User: The target is a GYD domain-containing protein from Pseudomonadota: MSYVTVSNWNLESWDDSMLGIAQDKFVPMIQALGATTVSMVRTGDLSMMVVTHYPDGETAKIAAEKISEIRSEAAAEFSMSLVSVQAGEVLASG

The starting nanobody is: EVQLVESGGGLVQTGDSLRLSCAASGSISSAFLMAWFRQAPGKQRELVARVFKSGSTDYADFAKVRFTISRDTAKQTVYLQMSSLRPEDTAVYYCAVFEGLDVYWGQGTQVTVSS

Computed backbone of the complex, before any changes:
Amino acid sequence: MSYVTVSNWNLESWDDSMLGIAQDKFVPMIQALGATTVSMVRTGDLSMMVVTHYPDGETAKIAAEKISEIRSEAAAEFSMSLVSVQAGEVLASG
Amino acid sequence: EVQLVESGGGLVQTGDSLRLSCAASGSISSAFLMAWFRQAPGKQRELVARVFKSGSTDYADFAKVRFTISRDTAKQTVYLQMSSLRPEDTAVYYCAVFEGLDVYWGQGTQVTVSS
Repeated sequence: MSYVTVSNWNLESWDDSMLGIAQDKFVPMIQALGATTVSMVRTGDLSMMVVTHYPDGETAKIAAEKISEIRSEAAAEFSMSLVSVQAGEVLASG
Repeated sequence: EVQLVESGGGLVQTGDSLRLSCAASGSISSAFLMAWFRQAPGKQRELVARVFKSGSTDYADFAKVRFTISRDTAKQTVYLQMSSLRPEDTAVYYCAVFEGLDVYWGQGTQVTVSS
């Protein structure tokens, strides 16, 4: 059963280089850890959400420590603050 | 510092096979993972296959039957054997090496599959 994590972030400012670094470094690393999709979603002027799909909860669990390291590096590099993380099994999809 | 060079791409017909190679010019002994990605025109780059330092491998669903990733530890080289190629496999194929919190990319090799 697929599994999703959602992290929410506040930013001090929007950095023009952030998308390039995410596309070339963070997204590929998350994909390499087993994510099927990774979406970075702008949710406000200084906020964003990262939605990550995994094929199952086991894959997400195995990836969790490296994902935590990725979040810490991103927070420092882009002056972002992690607001929340939610995660769970996908009960229905289309 | 690691430099990656992909080779083996080209123009082939539906049903053909190709073997892609990715040669590293420096040490990759601390890399936890090496992988192949691909990017078709107008699409996002997607994972094709990965091989862990342990030798374990994993594949995207579209690749599981038709593609095989392997590595030659003596040559610091990763291979992607592609068989039963289809027009939808047309893309630039990129090699990537993952070390700590860093990723190193090759320049890519074009694979074009005609009908």

Expert: Every structure and every change in binding here is a prediction, not a measurement.

User: Numbering each chain sequentially, what does the nanobody mutation G100→W do?

Expert: Predicted binding is reduced. In the starting design, the backbone of G100 in CDR3 hydrogen-bonds to target K66. The variant has no reliable pose, but tryptophan may crowd this spot or disfavor a backbone shape that glycine allows. The starting design remains the parent.

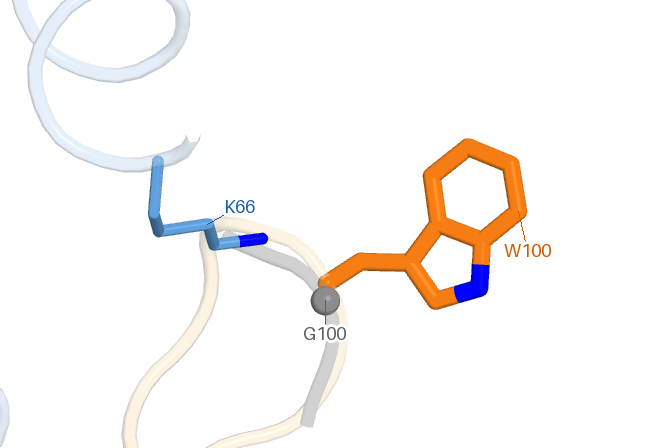
G100→W beside target K66, with the old side chain gray, the new one orange and the target blue. Dashes in these pictures mark polar contacts in a single prediction; some don't hold up in repeat predictions, and the text doesn't count them.

User: What about F98→Y + L101→S?

Expert: The modelled interaction gets much weaker. In the parent's CDR3, F98 rests against target P28, M29 and A32, and L101 against target E69, I70 and E73. Both mutations add polarity, which may spoil that packing, though the new contacts are uncertain.

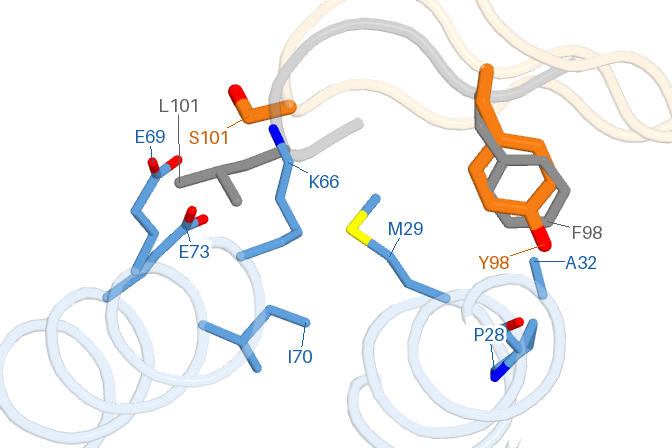
F98→Y + L101→S overlaid on the parent's pose, near target P28, M29, A32 and I70.

User: And F98→M + L101→M?

Expert: This pair is predicted to bind far more weakly, and no dependable pose emerges. Methionine is hydrophobic but flexible, so shape probably matters at one or both positions.

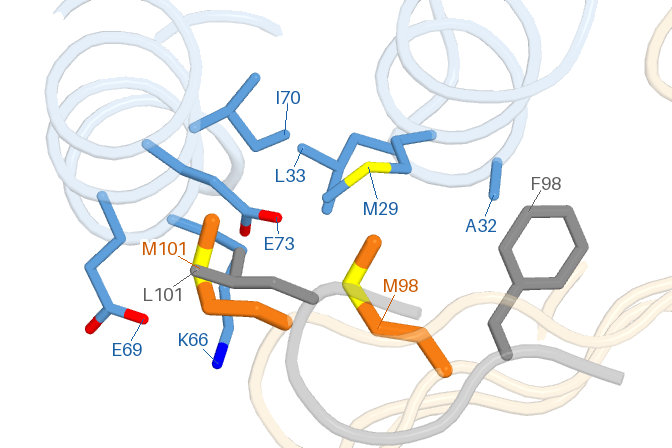
F98→M + L101→M with target M29, A32, I70 and E73.

User: How does R50→F fare in CDR2?

Expert: Predicted binding is weaker. R50 hydrogen-bonds to the backbone of target A32 and lies against target A32 and L33. Where phenylalanine would sit is unclear, but its ring cannot supply that bond.

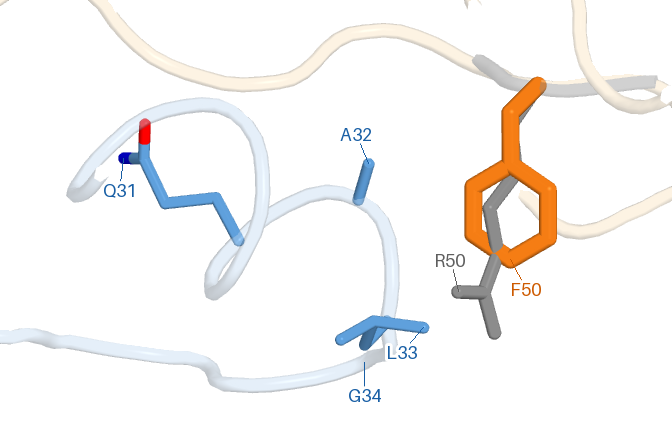
R50→F overlaid on the parent's pose, beside target Q31 through G34.

User: What happens with L33→F in the nanobody's CDR1?

Expert: It is predicted to destabilize the complex greatly. The leucine touches target A32, and a rigid ring may not fit there, although the variant cannot be placed reliably.

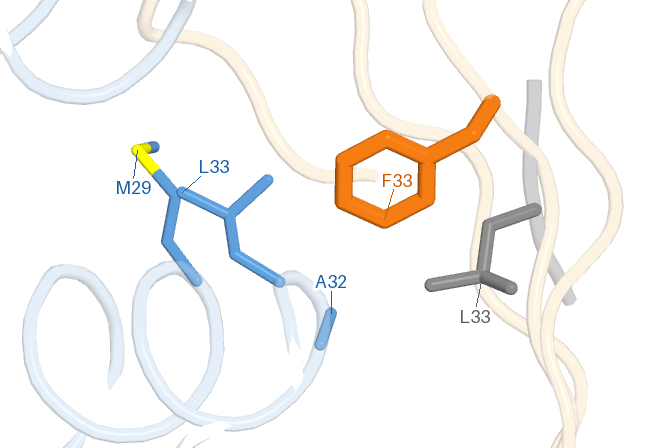
Nanobody L33→F near target M29, A32 and L33.

User: And L33→W at the same position?

Expert: Predicted binding falls sharply again. The pose is unresolved, but both aromatic replacements suggest limited room beside target A32. The parent is still the starting design.

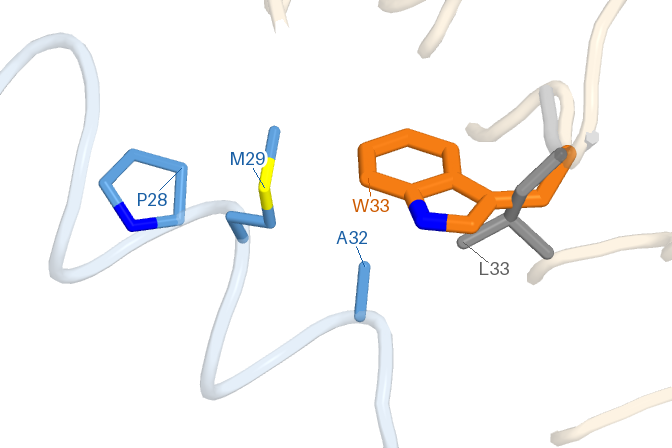
Nanobody L33→W overlaid on the parent's pose, near target P28, M29 and A32.

User: What does F52→E do?

Expert: Predicted binding is improved, and this variant becomes the parent. The mutation swaps an aromatic ring in CDR2 for a negative charge, but neither residue touches the target consistently, so contacts do not explain the gain.

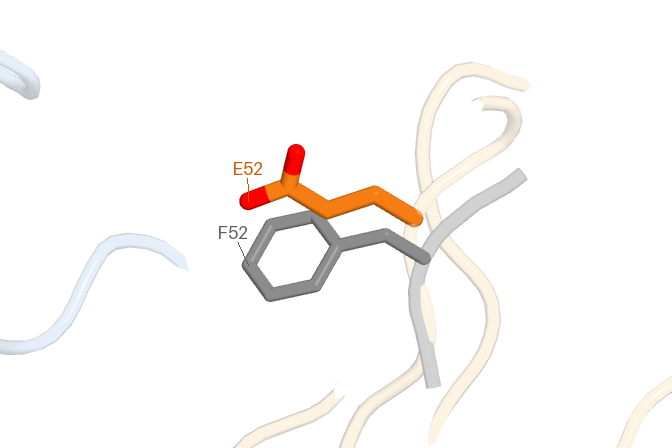
F52→E, with no target residue near enough to draw.

User: How about L33→A + M34→L in CDR1?

Expert: The nanobody is predicted to bind more tightly, and both mutations carry forward. Its A33 only grazes target A32, while neighboring F32 gains contact with target L33. Nanobody position 34 makes no lasting contact before or after. A smaller residue at 33 may let the loop settle closer, consistent with the aromatic rounds, but the two mutations' effects cannot be separated.

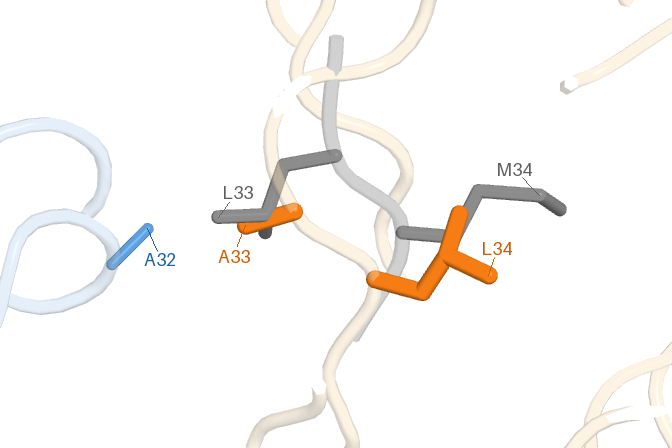
Nanobody L33→A + M34→L with target A32.

User: What about E99→K + V103→T in CDR3?

Expert: The modelled interaction gets stronger, making this the new parent. Threonine keeps valine's packing against target K25 and adds a hydrogen bond to its backbone, plausible for a similarly shaped residue bearing a hydroxyl. Neither E99 nor K99 holds a target contact, though the charge reversal could also contribute.

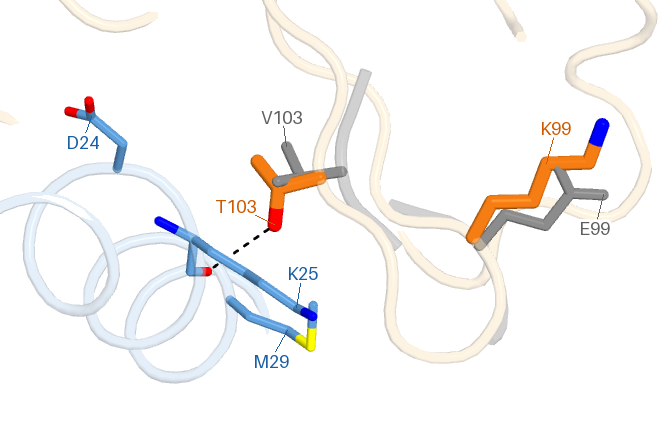
E99→K + V103→T with target D24, K25 and M29.

User: What comes of L101→P?

Expert: Predicted binding is greatly reduced. Leucine spans E69, I70 and E73 on a target helix, whereas proline reaches only E73. The lost packing is a likely cause, and proline may also constrain the loop.

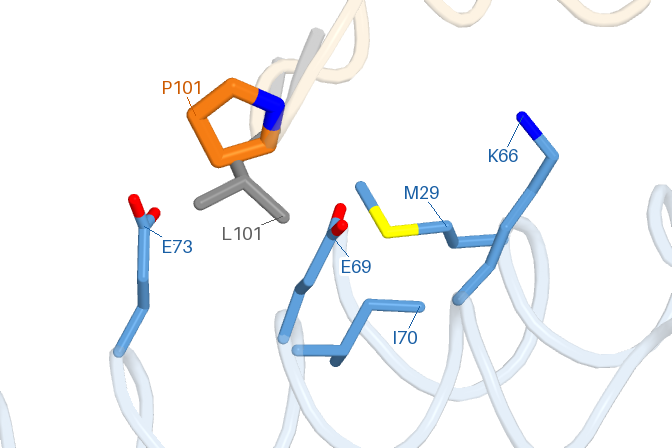
L101→P facing target E69, I70 and E73.

User: And F98→Y + L101→I?

Expert: The variant is predicted to bind much more weakly, with no trustworthy pose. Tyrosine's hydroxyl may suit target P28, M29 and A32 poorly, or isoleucine's different branching may disturb packing around target I70.

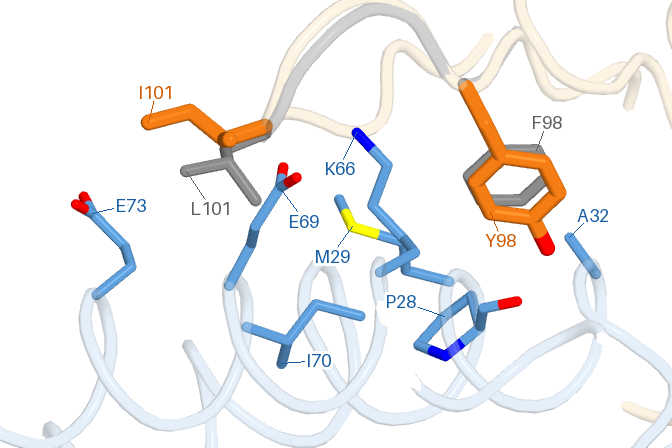
F98→Y + L101→I overlaid on the parent's pose, near target P28, M29, A32 and I70.

User: How does F32→H + F98→R fare?

Expert: It is predicted to destabilize the complex severely. In this parent, F32 contacts target M29, L33 and K66, while F98 covers target P28, M29 and A32. The new arrangement is uncertain, but polar or charged replacements probably match this largely nonpolar surface badly.

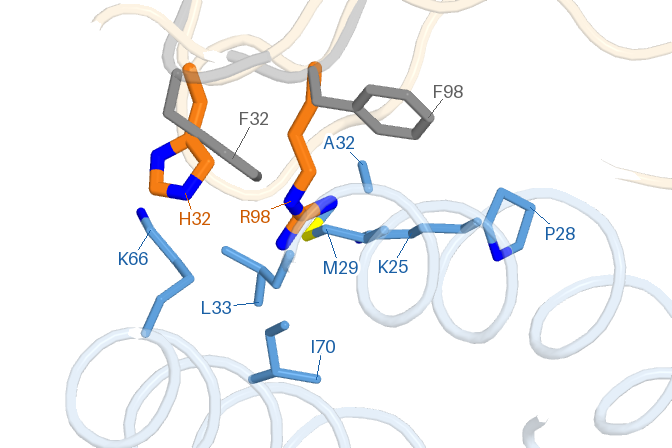
F32→H + F98→R overlaid on the parent's pose, near target P28, M29, L33 and K66.

User: What about F32→T + R50→K?

Expert: Predicted binding is far weaker, and the variant has no dependable placement. Threonine is probably too small to replace the ring against target M29, L33 and K66. Lysine keeps arginine's charge near target A32, but its share of the loss is unknown.

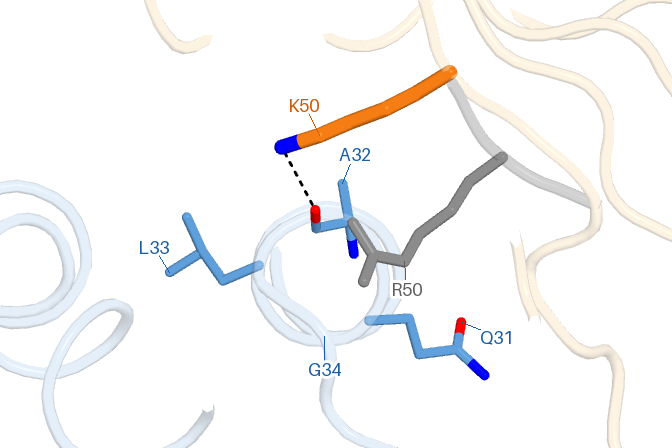
R50→K beside target Q31 through G34.

User: What does G100→I + L101→I do?

Expert: The modelled interaction weakens greatly. Position 100 loses its backbone hydrogen bond to target K66 and merely brushes target M29, K66 and I70. I101 gains a backbone hydrogen bond to target K25, but retains only E73 among leucine's target partners. Adjacent β-branched residues may shift the loop out of its fit.

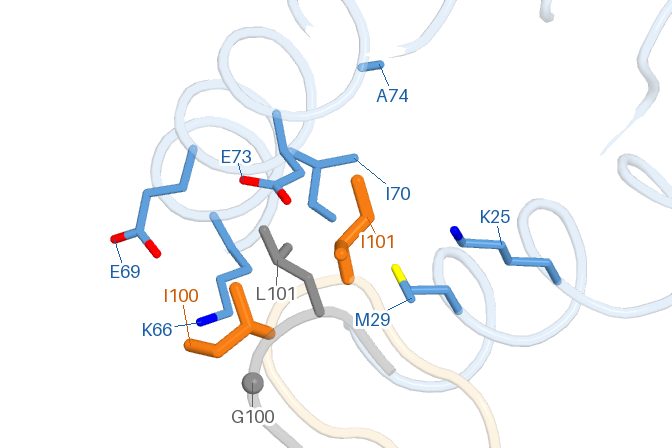
G100→I + L101→I with target K25, M29, K66, I70 and E73.

User: And F98→H alone?

Expert: Predicted binding drops steeply. Although the new contacts cannot be assigned, a smaller, more polar ring appears to be a poor substitute against target P28, M29 and A32.

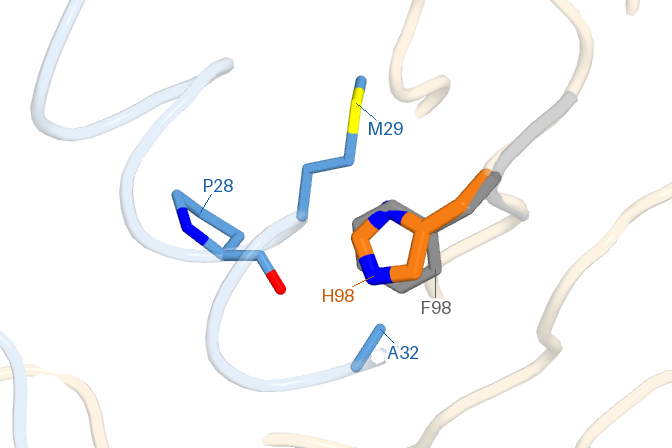
F98→H overlaid on the parent's pose, beside target P28, M29 and A32.

User: What happens with T103→R?

Expert: The nanobody is predicted to bind far more weakly. T103 lies against target K25 and hydrogen-bonds to its backbone. A long, positive arginine could crowd or repel that lysine, though no reliable pose confirms this.

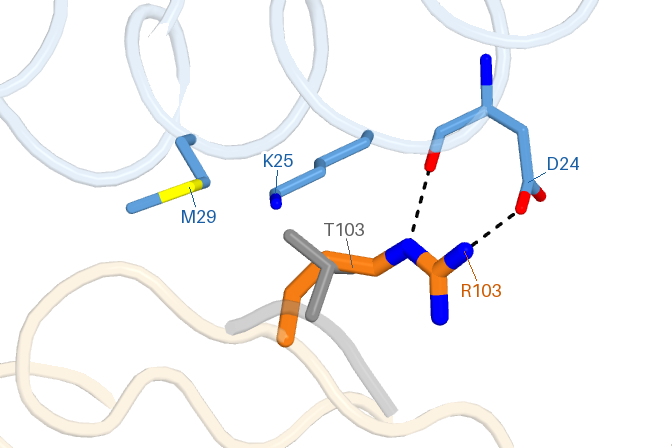
T103→R near target D24, K25 and M29.

User: How about R50→K + L101→S?

Expert: Predicted binding is much reduced. K50 preserves both the packing on target A32 and the hydrogen bond to its backbone. S101 keeps target E73 but loses E69 and I70. That points toward serine as the cause, without isolating it.

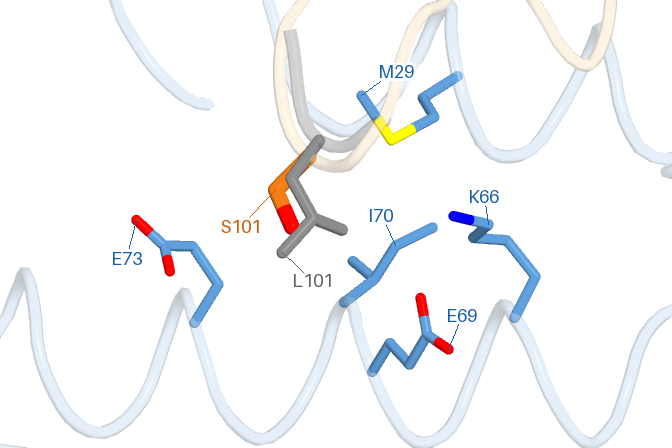
L101→S facing target E69, I70 and E73.

User: And R50→I + D102→A?

Expert: The modelled interaction gets far weaker, so the parent stands. Isoleucine's side chain cannot hydrogen-bond to target A32. CDR3's D102, originally salt-bridged to target K25, only skims K25 and M29 in this parent. Losing R50 may therefore matter more, but the pose is uncertain and either mutation could contribute.

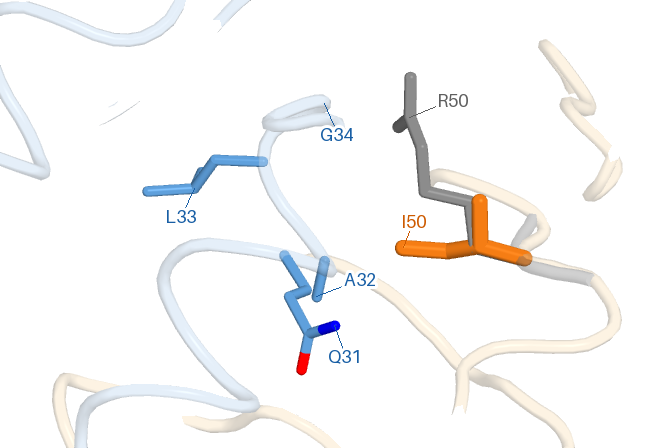
R50→I overlaid on the parent's pose, beside target Q31 through G34.

User: Which design is best overall?

Expert: The one carrying L33→A + M34→L + F52→E + E99→K + V103→T, which has a confidently modelled interface and is predicted to bind much more tightly than the start: EVQLVESGGGLVQTGDSLRLSCAASGSISSAFALAWFRQAPGKQRELVARVEKSGSTDYADFAKVRFTISRDTAKQTVYLQMSSLRPEDTAVYYCAVFKGLDTYWGQGTQVTVSS

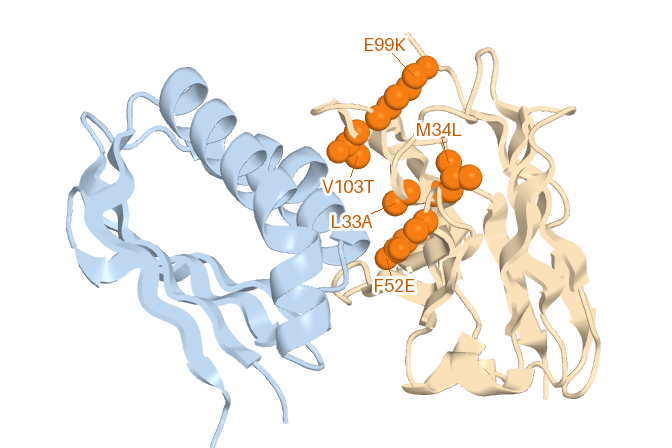
The final complex, with the target pale blue, the nanobody pale orange and the mutated side chains as orange spheres.

User: What does this target want from a binder?

Expert: The predictions favor closely fitted hydrophobic side chains on its helices: F98 against target P28, M29 and A32, F32 against target M29, L33 and K66, and L101 along target E69, I70 and E73. Framework F37 and W105 also cover target P28.

Around these, they favor hydrogen bonds to the target's backbone, from R50 to A32, T103 to K25, W105 to D24 and R45 to Q23. Nanobody R45 also forms a salt bridge with target D24, and G100 offers its own backbone to target K66. Glutamate at nanobody position 52 is favored, as are the pairs A33 with L34 and K99 with T103.

In the binder, the predictions argue against bulk at 33 or 100, a polar replacement at 98, a shorter or differently shaped residue at 101, a nonpolar residue at 50, and arginine at 103.